Designing a minibinder against the C-terminal domain of FliG

Target, the C-terminal domain-containing bacterial flagellar motor switch protein FliG: METVKRDIFINGRAKAFEIIQMLNETEKVNILKKIQLKNPKLAEELMENSYSFKDIAKLKDSEITNIFAKIPPQVFGVALRNLNIEFQRRVLTLAPRKYAESAYDTLISHLGDENIHIKRARNRVSEIVIEIIRSNSKR

Starting binder, 86 residues: SKKKKKKKALKKILKRLKKESPIGRKIKKAIKEEKKKSDEDDPSDLIVILILLMVNVSDSGEDTPETREIIEILSEKGKVLAEKED

Here is the predicted structure of the unmutated complex.
Amino acid sequence: METVKRDIFINGRAKAFEIIQMLNETEKVNILKKIQLKNPKLAEELMENSYSFKDIAKLKDSEITNIFAKIPPQVFGVALRNLNIEFQRRVLTLAPRKYAESAYDTLISHLGDENIHIKRARNRVSEIVIEIIRSNSKR
Amino acid sequence: SKKKKKKKALKKILKRLKKESPIGRKIKKAIKEEKKKSDEDDPSDLIVILILLMVNVSDSGEDTPETREIIEILSEKGKVLAEKED
């Protein structure tokens, strides 16, 4: 019966991100502001990852393919690190074969200072995602 | 009746934290302190408490069956509350 002891099993940060992503924008801002009063570093982390994670996951397939034209596969591969595997697979399935191979190779490669590179990569992707959403809203 | 649902959710969490663990006592105390600070007209305070507790348990707690159960309980309740706030 004792088959599993996992270090990654306990992950309160991932669960917190899930909760934040379920909130509308008004409640998200309100709750993040309150968290900032008690733990400013956590609030910054949740805000940064929540917007990137939320916006990418909500895109239509055609909108995701627009990202491929604007972001190198190496950057997108880093941005996909530590996201859920279903979303990673969705993105890689949508990409042209050569793009997907390069992005996957970067996704699984060893990367020094991973958190810094993930943050930079996600910021670049988020700028493109926000522009795509704004374009759709104008139309 | 909407405010009654939020009070019921808080009671459920406190009931599940009746165990005699140091972490359970810390969580109970933290919930009580935040309830004293919060106005009954601010339903977001419980969500904030749950998030802060989950992160605290994850950052400073050992990975045990008890800490896993605590995080799942907090997460379940946080998601229910977030869904209703939408």

The binder's third helix lies against a hydrophobic patch formed by target Ala16, Ile19, Ile20, Ile31 and Ile35, bordered by positively charged Arg13, Lys15, Lys34 and Lys38. Its fourth helix runs from the target loop at Phe9 and Ile10 toward Met22 and Glu27. All structures and binding effects here are computed predictions, not laboratory measurements.

Each candidate is made from the best design so far, the incumbent, and compared with it. Edited residues are always the binder's, and the residues they touch are the target's.

The first candidate changes aspartate 42 to glutamate and methionine 54 to phenylalanine. Asp42, in a loop, forms a salt bridge with target Lys34, while Met54 rests on Lys15, Ala16 and Ile19. These edits tend to worsen predicted binding sharply, and the incumbent stays. Glu42 loses the bridge, and binder Ser44 loses its hydrogen bond to target Asn30. Phe54 keeps the old contacts and adds Gly12, though a rigid ring may fit poorly here. Either edit could be responsible.

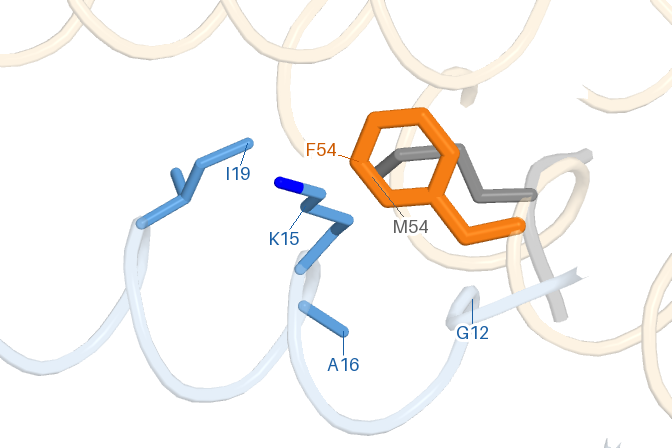
Methionine 54 to phenylalanine beside target Gly12, Lys15, Ala16 and Ile19, with the old side chain gray, the new one orange and target residues blue. Throughout, dashed lines are the polar contacts of just the one model drawn; the description keeps to bonds found in a majority of the models.

Another candidate changes aspartate 45 to glutamine and leucine 52 to tryptophan, both in the third helix. Asp45 pairs with target Lys34, and Leu52 leans on Lys38. Relative to the incumbent, this is predicted to be a poorer binder, and it is dropped. Uncharged Gln45 only grazes Lys34, and Trp52 finds no stable partner. Losing both holds on these lysines probably explains the decline.

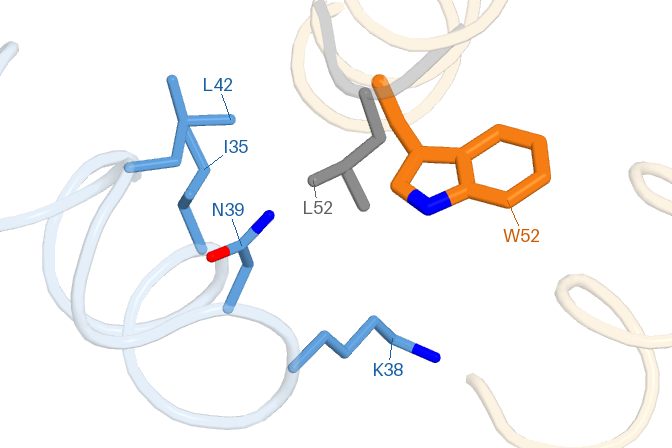
Leucine 52 to tryptophan, with target Ile35, Lys38, Asn39 and Leu42.

Next come aspartate 45 to glutamate and, in the fourth helix, glutamate 72 to glutamine. The old residues form salt bridges with target Lys34 and Lys15, respectively. The pair is neutral for predicted binding and is not kept. Glu45 retains its charge and reaches both Lys34 and Lys38, while Gln72 nearly loses touch with Lys15. A gain may offset a loss, or neither may matter much.

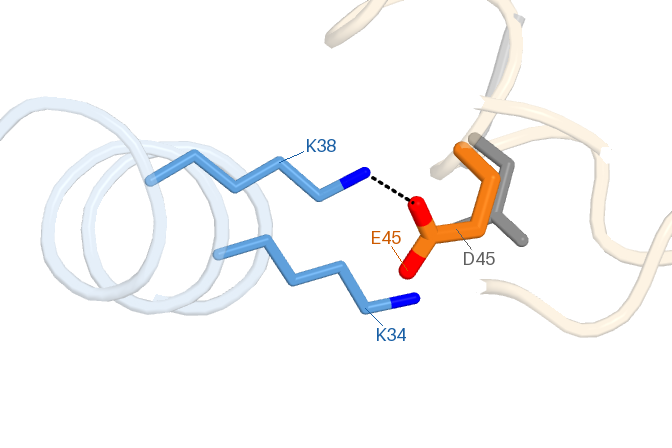
Aspartate 45 to glutamate, with target Lys34 and Lys38.

The following candidate changes methionine 54 to serine and glutamate 72 to phenylalanine. Met54 covers target Lys15, Ala16 and Ile19, and Glu72 pairs with Lys15. Given these edits, the model expects diminished binding, so the incumbent stands. Ser54 merely brushes Gly12, and Phe72 makes no lasting contact. Since the previous candidate tolerates losing the bridge at 72, the lost methionine packing is the likelier cause.

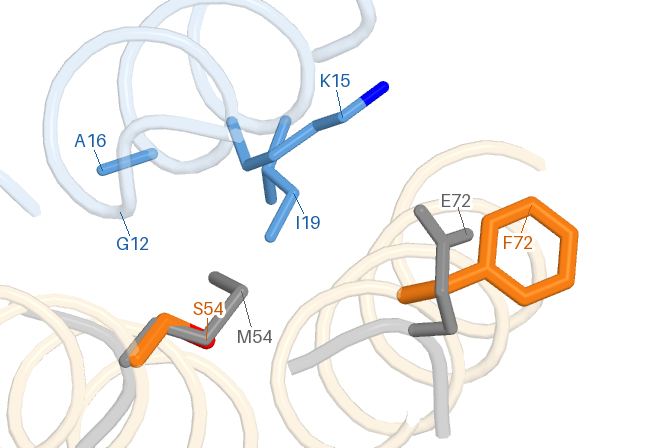
Methionine 54 to serine and glutamate 72 to phenylalanine, with target Gly12, Lys15, Ala16 and Ile19.

Aspartate 59 to alanine is tried with lysine 79 to asparagine. Asp59, in the third helix, pairs with target Arg13. Lys79, in the fourth, pairs with Glu18 and touches Met22, but lies near the like charge of Lys15. The predicted effect is a probable impairment, and both edits are discarded. Ala59 lets go of Arg13, while Asn79 keeps Met22 and hydrogen-bonds to Glu18. The lost charge pairing seems to outweigh any relief from repulsion.

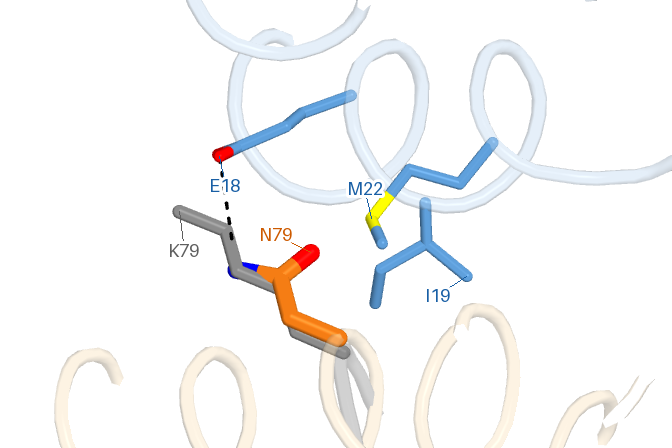
Lysine 79 to asparagine, with the old binder laid onto the new pose, beside target Glu18, Ile19 and Met22.

Consider valine 48 to tyrosine and isoleucine 51 to valine, in the middle of the hydrophobic patch. Val48 contacts target Ile31, Lys34 and Ile35, and Ile51 nestles among Ala16, Ile19, Ile20 and Ile35. Predicted binding falls steeply, and the incumbent remains. Tyr48 loses Ile31, binder Leu52 comes off target Lys38, and the shorter Val51 only skims its neighbors. One position is plausibly overfilled and the other underfilled.

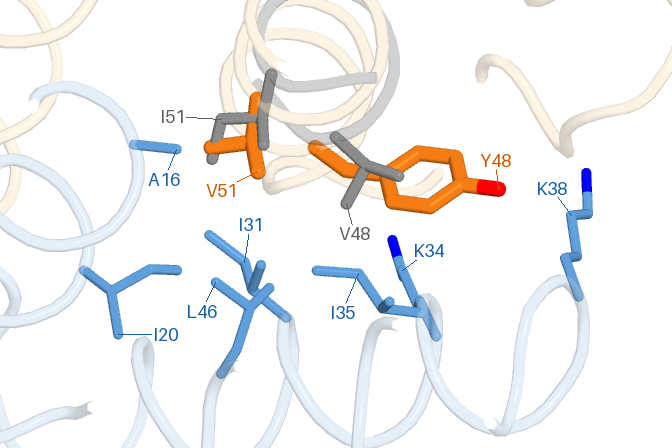
Isoleucine 51 to valine and valine 48 to tyrosine, with target Ala16, Ile20, Ile31, Lys34, Ile35 and Lys38.

Leucine 52 to phenylalanine comes with glutamate 83 to lysine. Leu52 touches target Lys38, and Glu83, late in the fourth helix, touches Met22. Relative to the incumbent, the result is an equivalent binder in the model and is set aside. Phe52 spreads across Ile35, Lys38, Asn39 and Leu42, yet the wider contact brings no evident gain. Lys83 still touches Met22, suggesting that this contact is indifferent to charge.

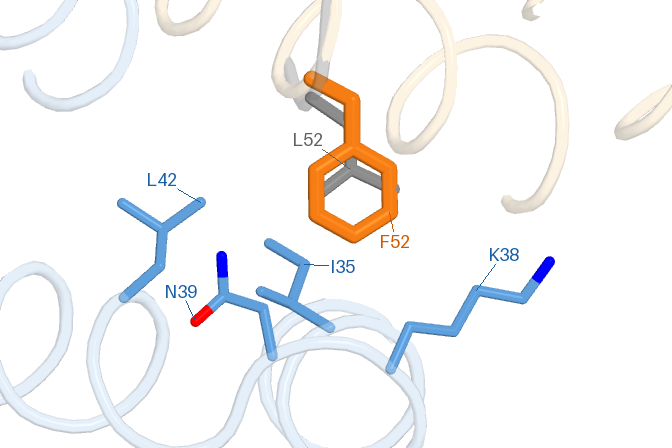
Leucine 52 to phenylalanine, with target Ile35, Lys38, Asn39 and Leu42.

The next edits are serine 58 to glutamate and glutamate 85 to leucine. Ser58, in the third helix, touches target Asn11 and hydrogen-bonds to the Gly12 backbone. Glu85, near the binder's end, sits against the similarly charged Glu27. The pair is favorable for predicted binding, and this candidate becomes the incumbent. Glu58 hydrogen-bonds to the backbone of both Gly12 and Arg13 and forms a salt bridge with Arg13. Leu85 keeps the Glu27 contact without the repulsion. Both changes suit the local charges, so neither can take sole credit.

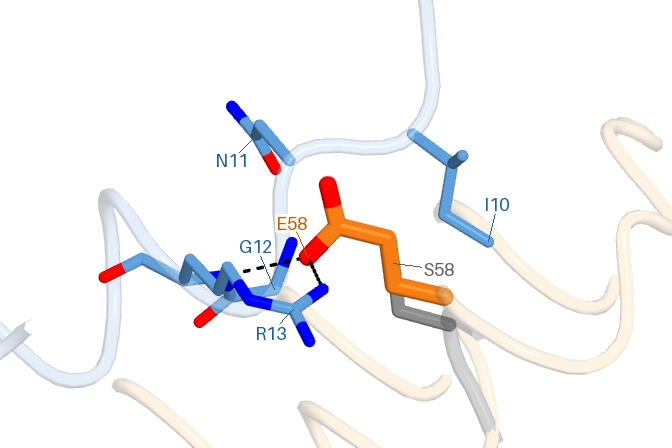
Serine 58 to glutamate, with target Ile10, Asn11, Gly12 and Arg13.

In the fourth helix, a candidate changes threonine 67 to asparagine and serine 75 to alanine. Thr67 grazes target Ile10, and Ser75 lies against Lys15. Given these edits, the model expects essentially unaltered binding, and neither is adopted. Both new residues touch what the old ones did, so the serine hydroxyl appears dispensable.

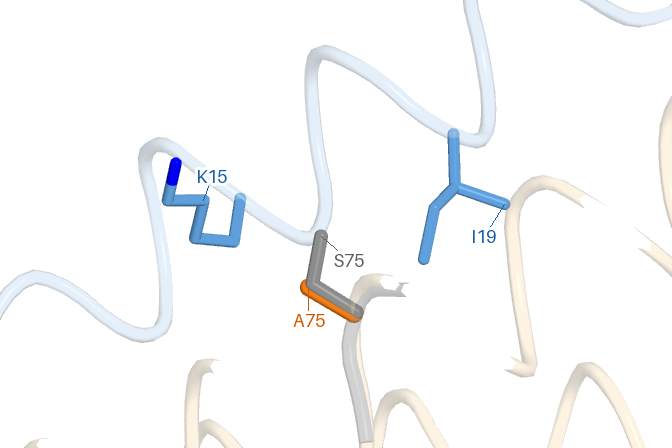
Serine 75 to alanine, with target Lys15 and Ile19.

Serine 75 to alanine returns, now with isoleucine 49 to phenylalanine in the third helix. Ser75 touches target Lys15, while Ile49 has no consistent target partner. The prediction is a probable improvement, and both edits pass into the new incumbent. Ala75 stays on Lys15, Phe49 likewise has no partner, and binder Ile51 picks up contact with target Ile19. The earlier result with Ala75 hints at an indirect role for Phe49, but the edited residues' contacts do not explain the gain.

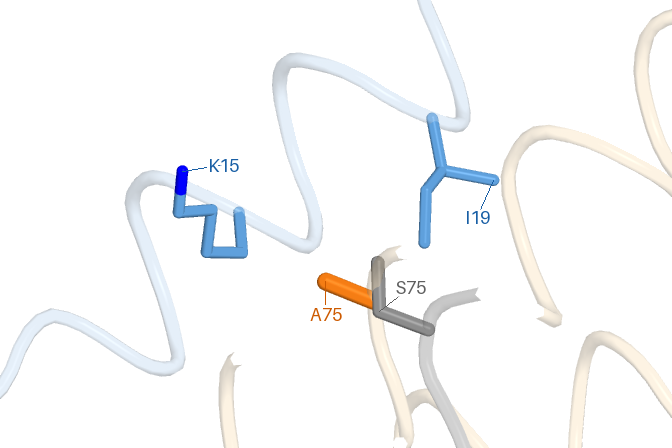
Serine 75 to alanine, shown beside target Lys15 and Ile19.

Consider valine 48 to phenylalanine and aspartate 86 to tyrosine. Val48 sits on target Ile31, Lys34 and Ile35, and the terminal Asp86 brushes Asn24. This combination is predicted to worsen binding greatly and is dropped. Phe48 trades Ile31 for Lys38, while Tyr86 makes only glancing contacts. Binder Ile51 loses target Ile19, and binder Leu52 loses target Lys38. As with tyrosine, a ring at 48 seems to crowd out neighboring contacts.

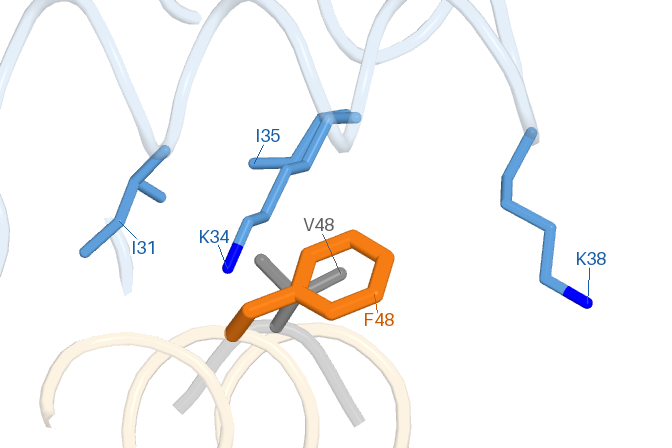
Valine 48 to phenylalanine, with target Ile31, Lys34, Ile35 and Lys38.

Asparagine 56 to glutamate and lysine 84 to alanine alter third- and fourth-helix positions with no sustained target contact. Relative to the incumbent, predicted binding is equivalent, and the edits are left behind. Neither new residue engages the target, so extra negative charge seems of little use without a partner.

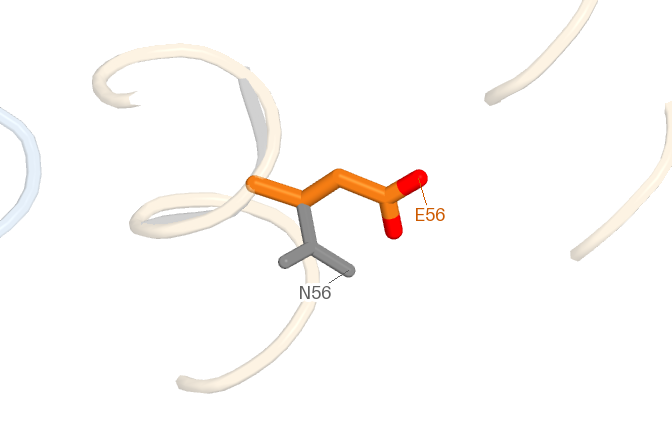
Asparagine 56 to glutamate, with no target residue close enough to be drawn.

Valine 48 to threonine is paired with aspartate 86 to asparagine. Val48 contacts target Ile31, Lys34 and Ile35, while Asp86 scarcely reaches Asn24. The pair is neutral for modelled binding, leaving the incumbent in place. Thr48 keeps Lys34 and Ile35 but loses Ile31, and Asn86 hydrogen-bonds to the backbone of Met22 and Asn24. Threonine is shaped like valine, which may be why it is tolerated.

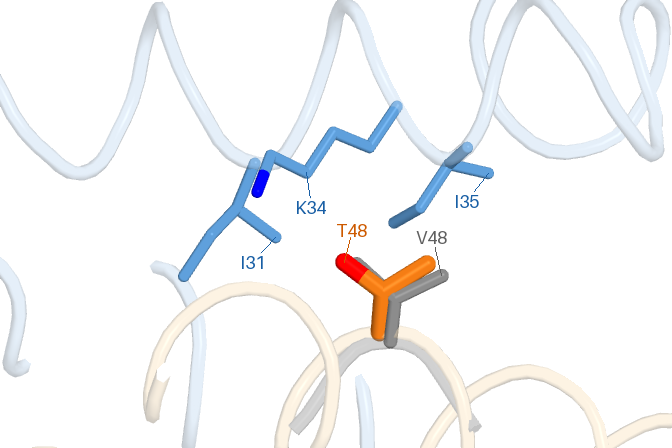
Valine 48 to threonine, with target Ile31, Lys34 and Ile35.

Valine 48 to threonine recurs with leucine 17 to isoleucine. Val48 has the same partners as before, and Leu17 lies in a loop off the interface. The model expects about the same binding, so nothing is carried forward. Ile17 stays clear of the target, and Thr48 again loses Ile31. This suggests that the aromatic candidates at 48 suffer from bulk more than from losing Ile31.

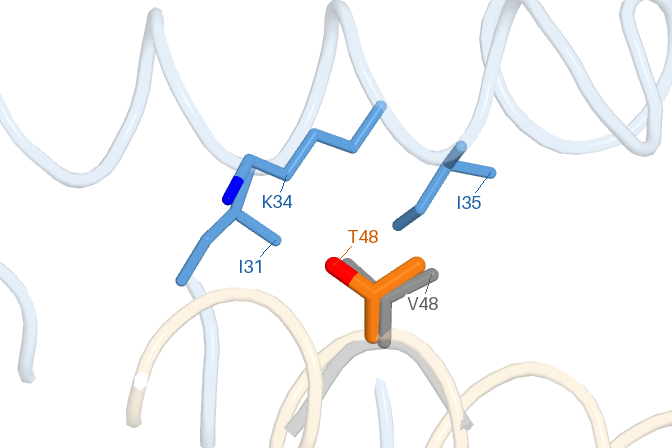
Valine 48 to threonine, shown beside target Ile31, Lys34 and Ile35.

A further candidate changes glutamate 72 to alanine and lysine 79 to arginine. The old residues form salt bridges with target Lys15 and Glu18, respectively. The predicted effect is a probable wash, and the incumbent holds. Both bridges disappear, although Arg79 still touches Met22 and remains near Lys15. These bridges therefore look expendable, which points toward Asp59 in the earlier decline with Ala59 and Asn79.

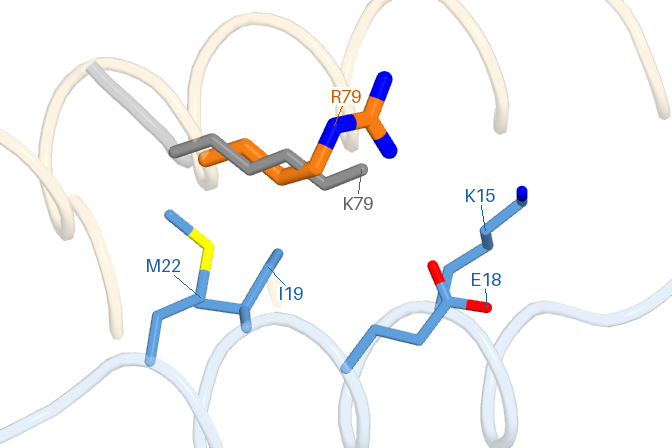
Lysine 79 to arginine, with target Lys15, Glu18, Ile19 and Met22.

Consider isoleucine 47 to tyrosine and isoleucine 71 to serine. Ile47, in the third helix, touches target Ile31, and Ile71, in the fourth, covers Ile10, Asn11, Gly12 and Lys15. Predicted binding worsens greatly, and the candidate is discarded. Tyr47 extends to Ile19 and Leu23, but Ser71 retains only faint contacts, and binder Ile51 loses target Ile19. Lost hydrophobic cover at 71, crowding at 47, or both could be to blame.

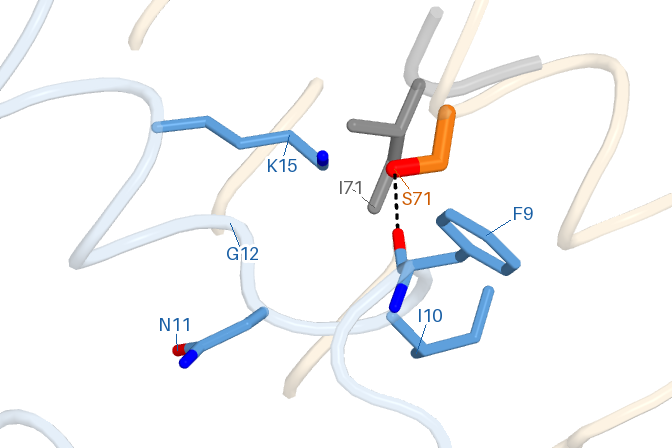
Isoleucine 71 to serine, with target Phe9, Ile10, Asn11, Gly12 and Lys15.

Isoleucine 51 to methionine is combined with alanine 75 to proline. Ile51 sits among target Ala16, Ile19, Ile20 and Ile35, and Ala75 rests on Lys15. Relative to the incumbent, this is predicted to be a far poorer binder, and it is not kept. Both new residues retain their partners, but binder Ile71 loses target Gly12 and binder Glu72 loses its bridge to target Lys15. Proline cannot donate a backbone hydrogen bond and may distort the fourth helix, though a cost from the more flexible Met51 cannot be excluded.

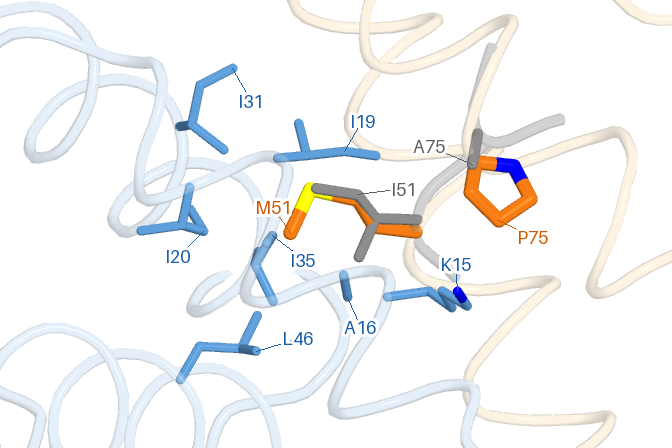
Isoleucine 51 to methionine and alanine 75 to proline, with target Lys15, Ala16, Ile19, Ile20, Ile31 and Ile35.

The best design overall carries Phe49, Glu58, Ala75 and Leu85. It is predicted to bind far better than the start, with a confidently modelled interface.

Final binder: SKKKKKKKALKKILKRLKKESPIGRKIKKAIKEEKKKSDEDDPSDLIVFLILLMVNVEDSGEDTPETREIIEILAEKGKVLAEKLD

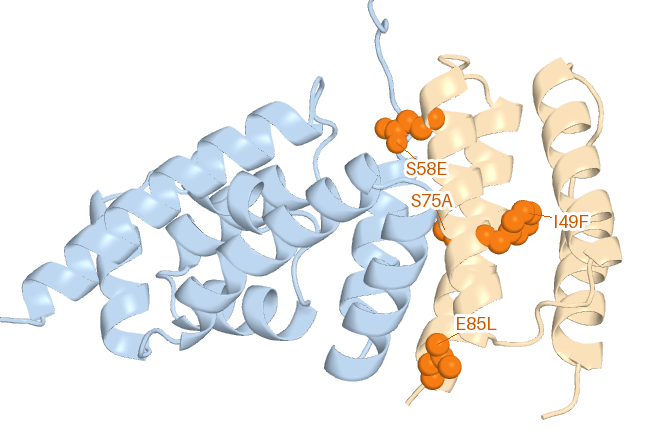
The whole final complex, with the target pale blue, the binder pale orange and side chains that differ from the start as orange spheres.

The predictions favor a closely fitted hydrophobic center: binder Ile47, Val48 and Ile51 on the target's isoleucine patch, Met54 beside it, and Ile71 over the target loop around Ile10. Position 48 appears to need a compact branched side chain, valine or threonine, while 52 accepts leucine or phenylalanine and 75 serine or alanine. Around this center they favor acidic residues, with Asp42 and an acid at 45 facing target Lys34, and Glu58 and Asp59 facing target Arg13. The best design also has uncharged Leu85 against target Glu27 and Phe49 off the contact surface. The salt bridges from binder positions 72 and 79 seem optional.

Because the edits come in pairs, individual effects remain inferences. The predictions nevertheless argue against aromatic rings at 47, 48 or 54, smaller side chains at 51, 54 or 71, removing the charge at 45 or 59, and proline within the fourth helix.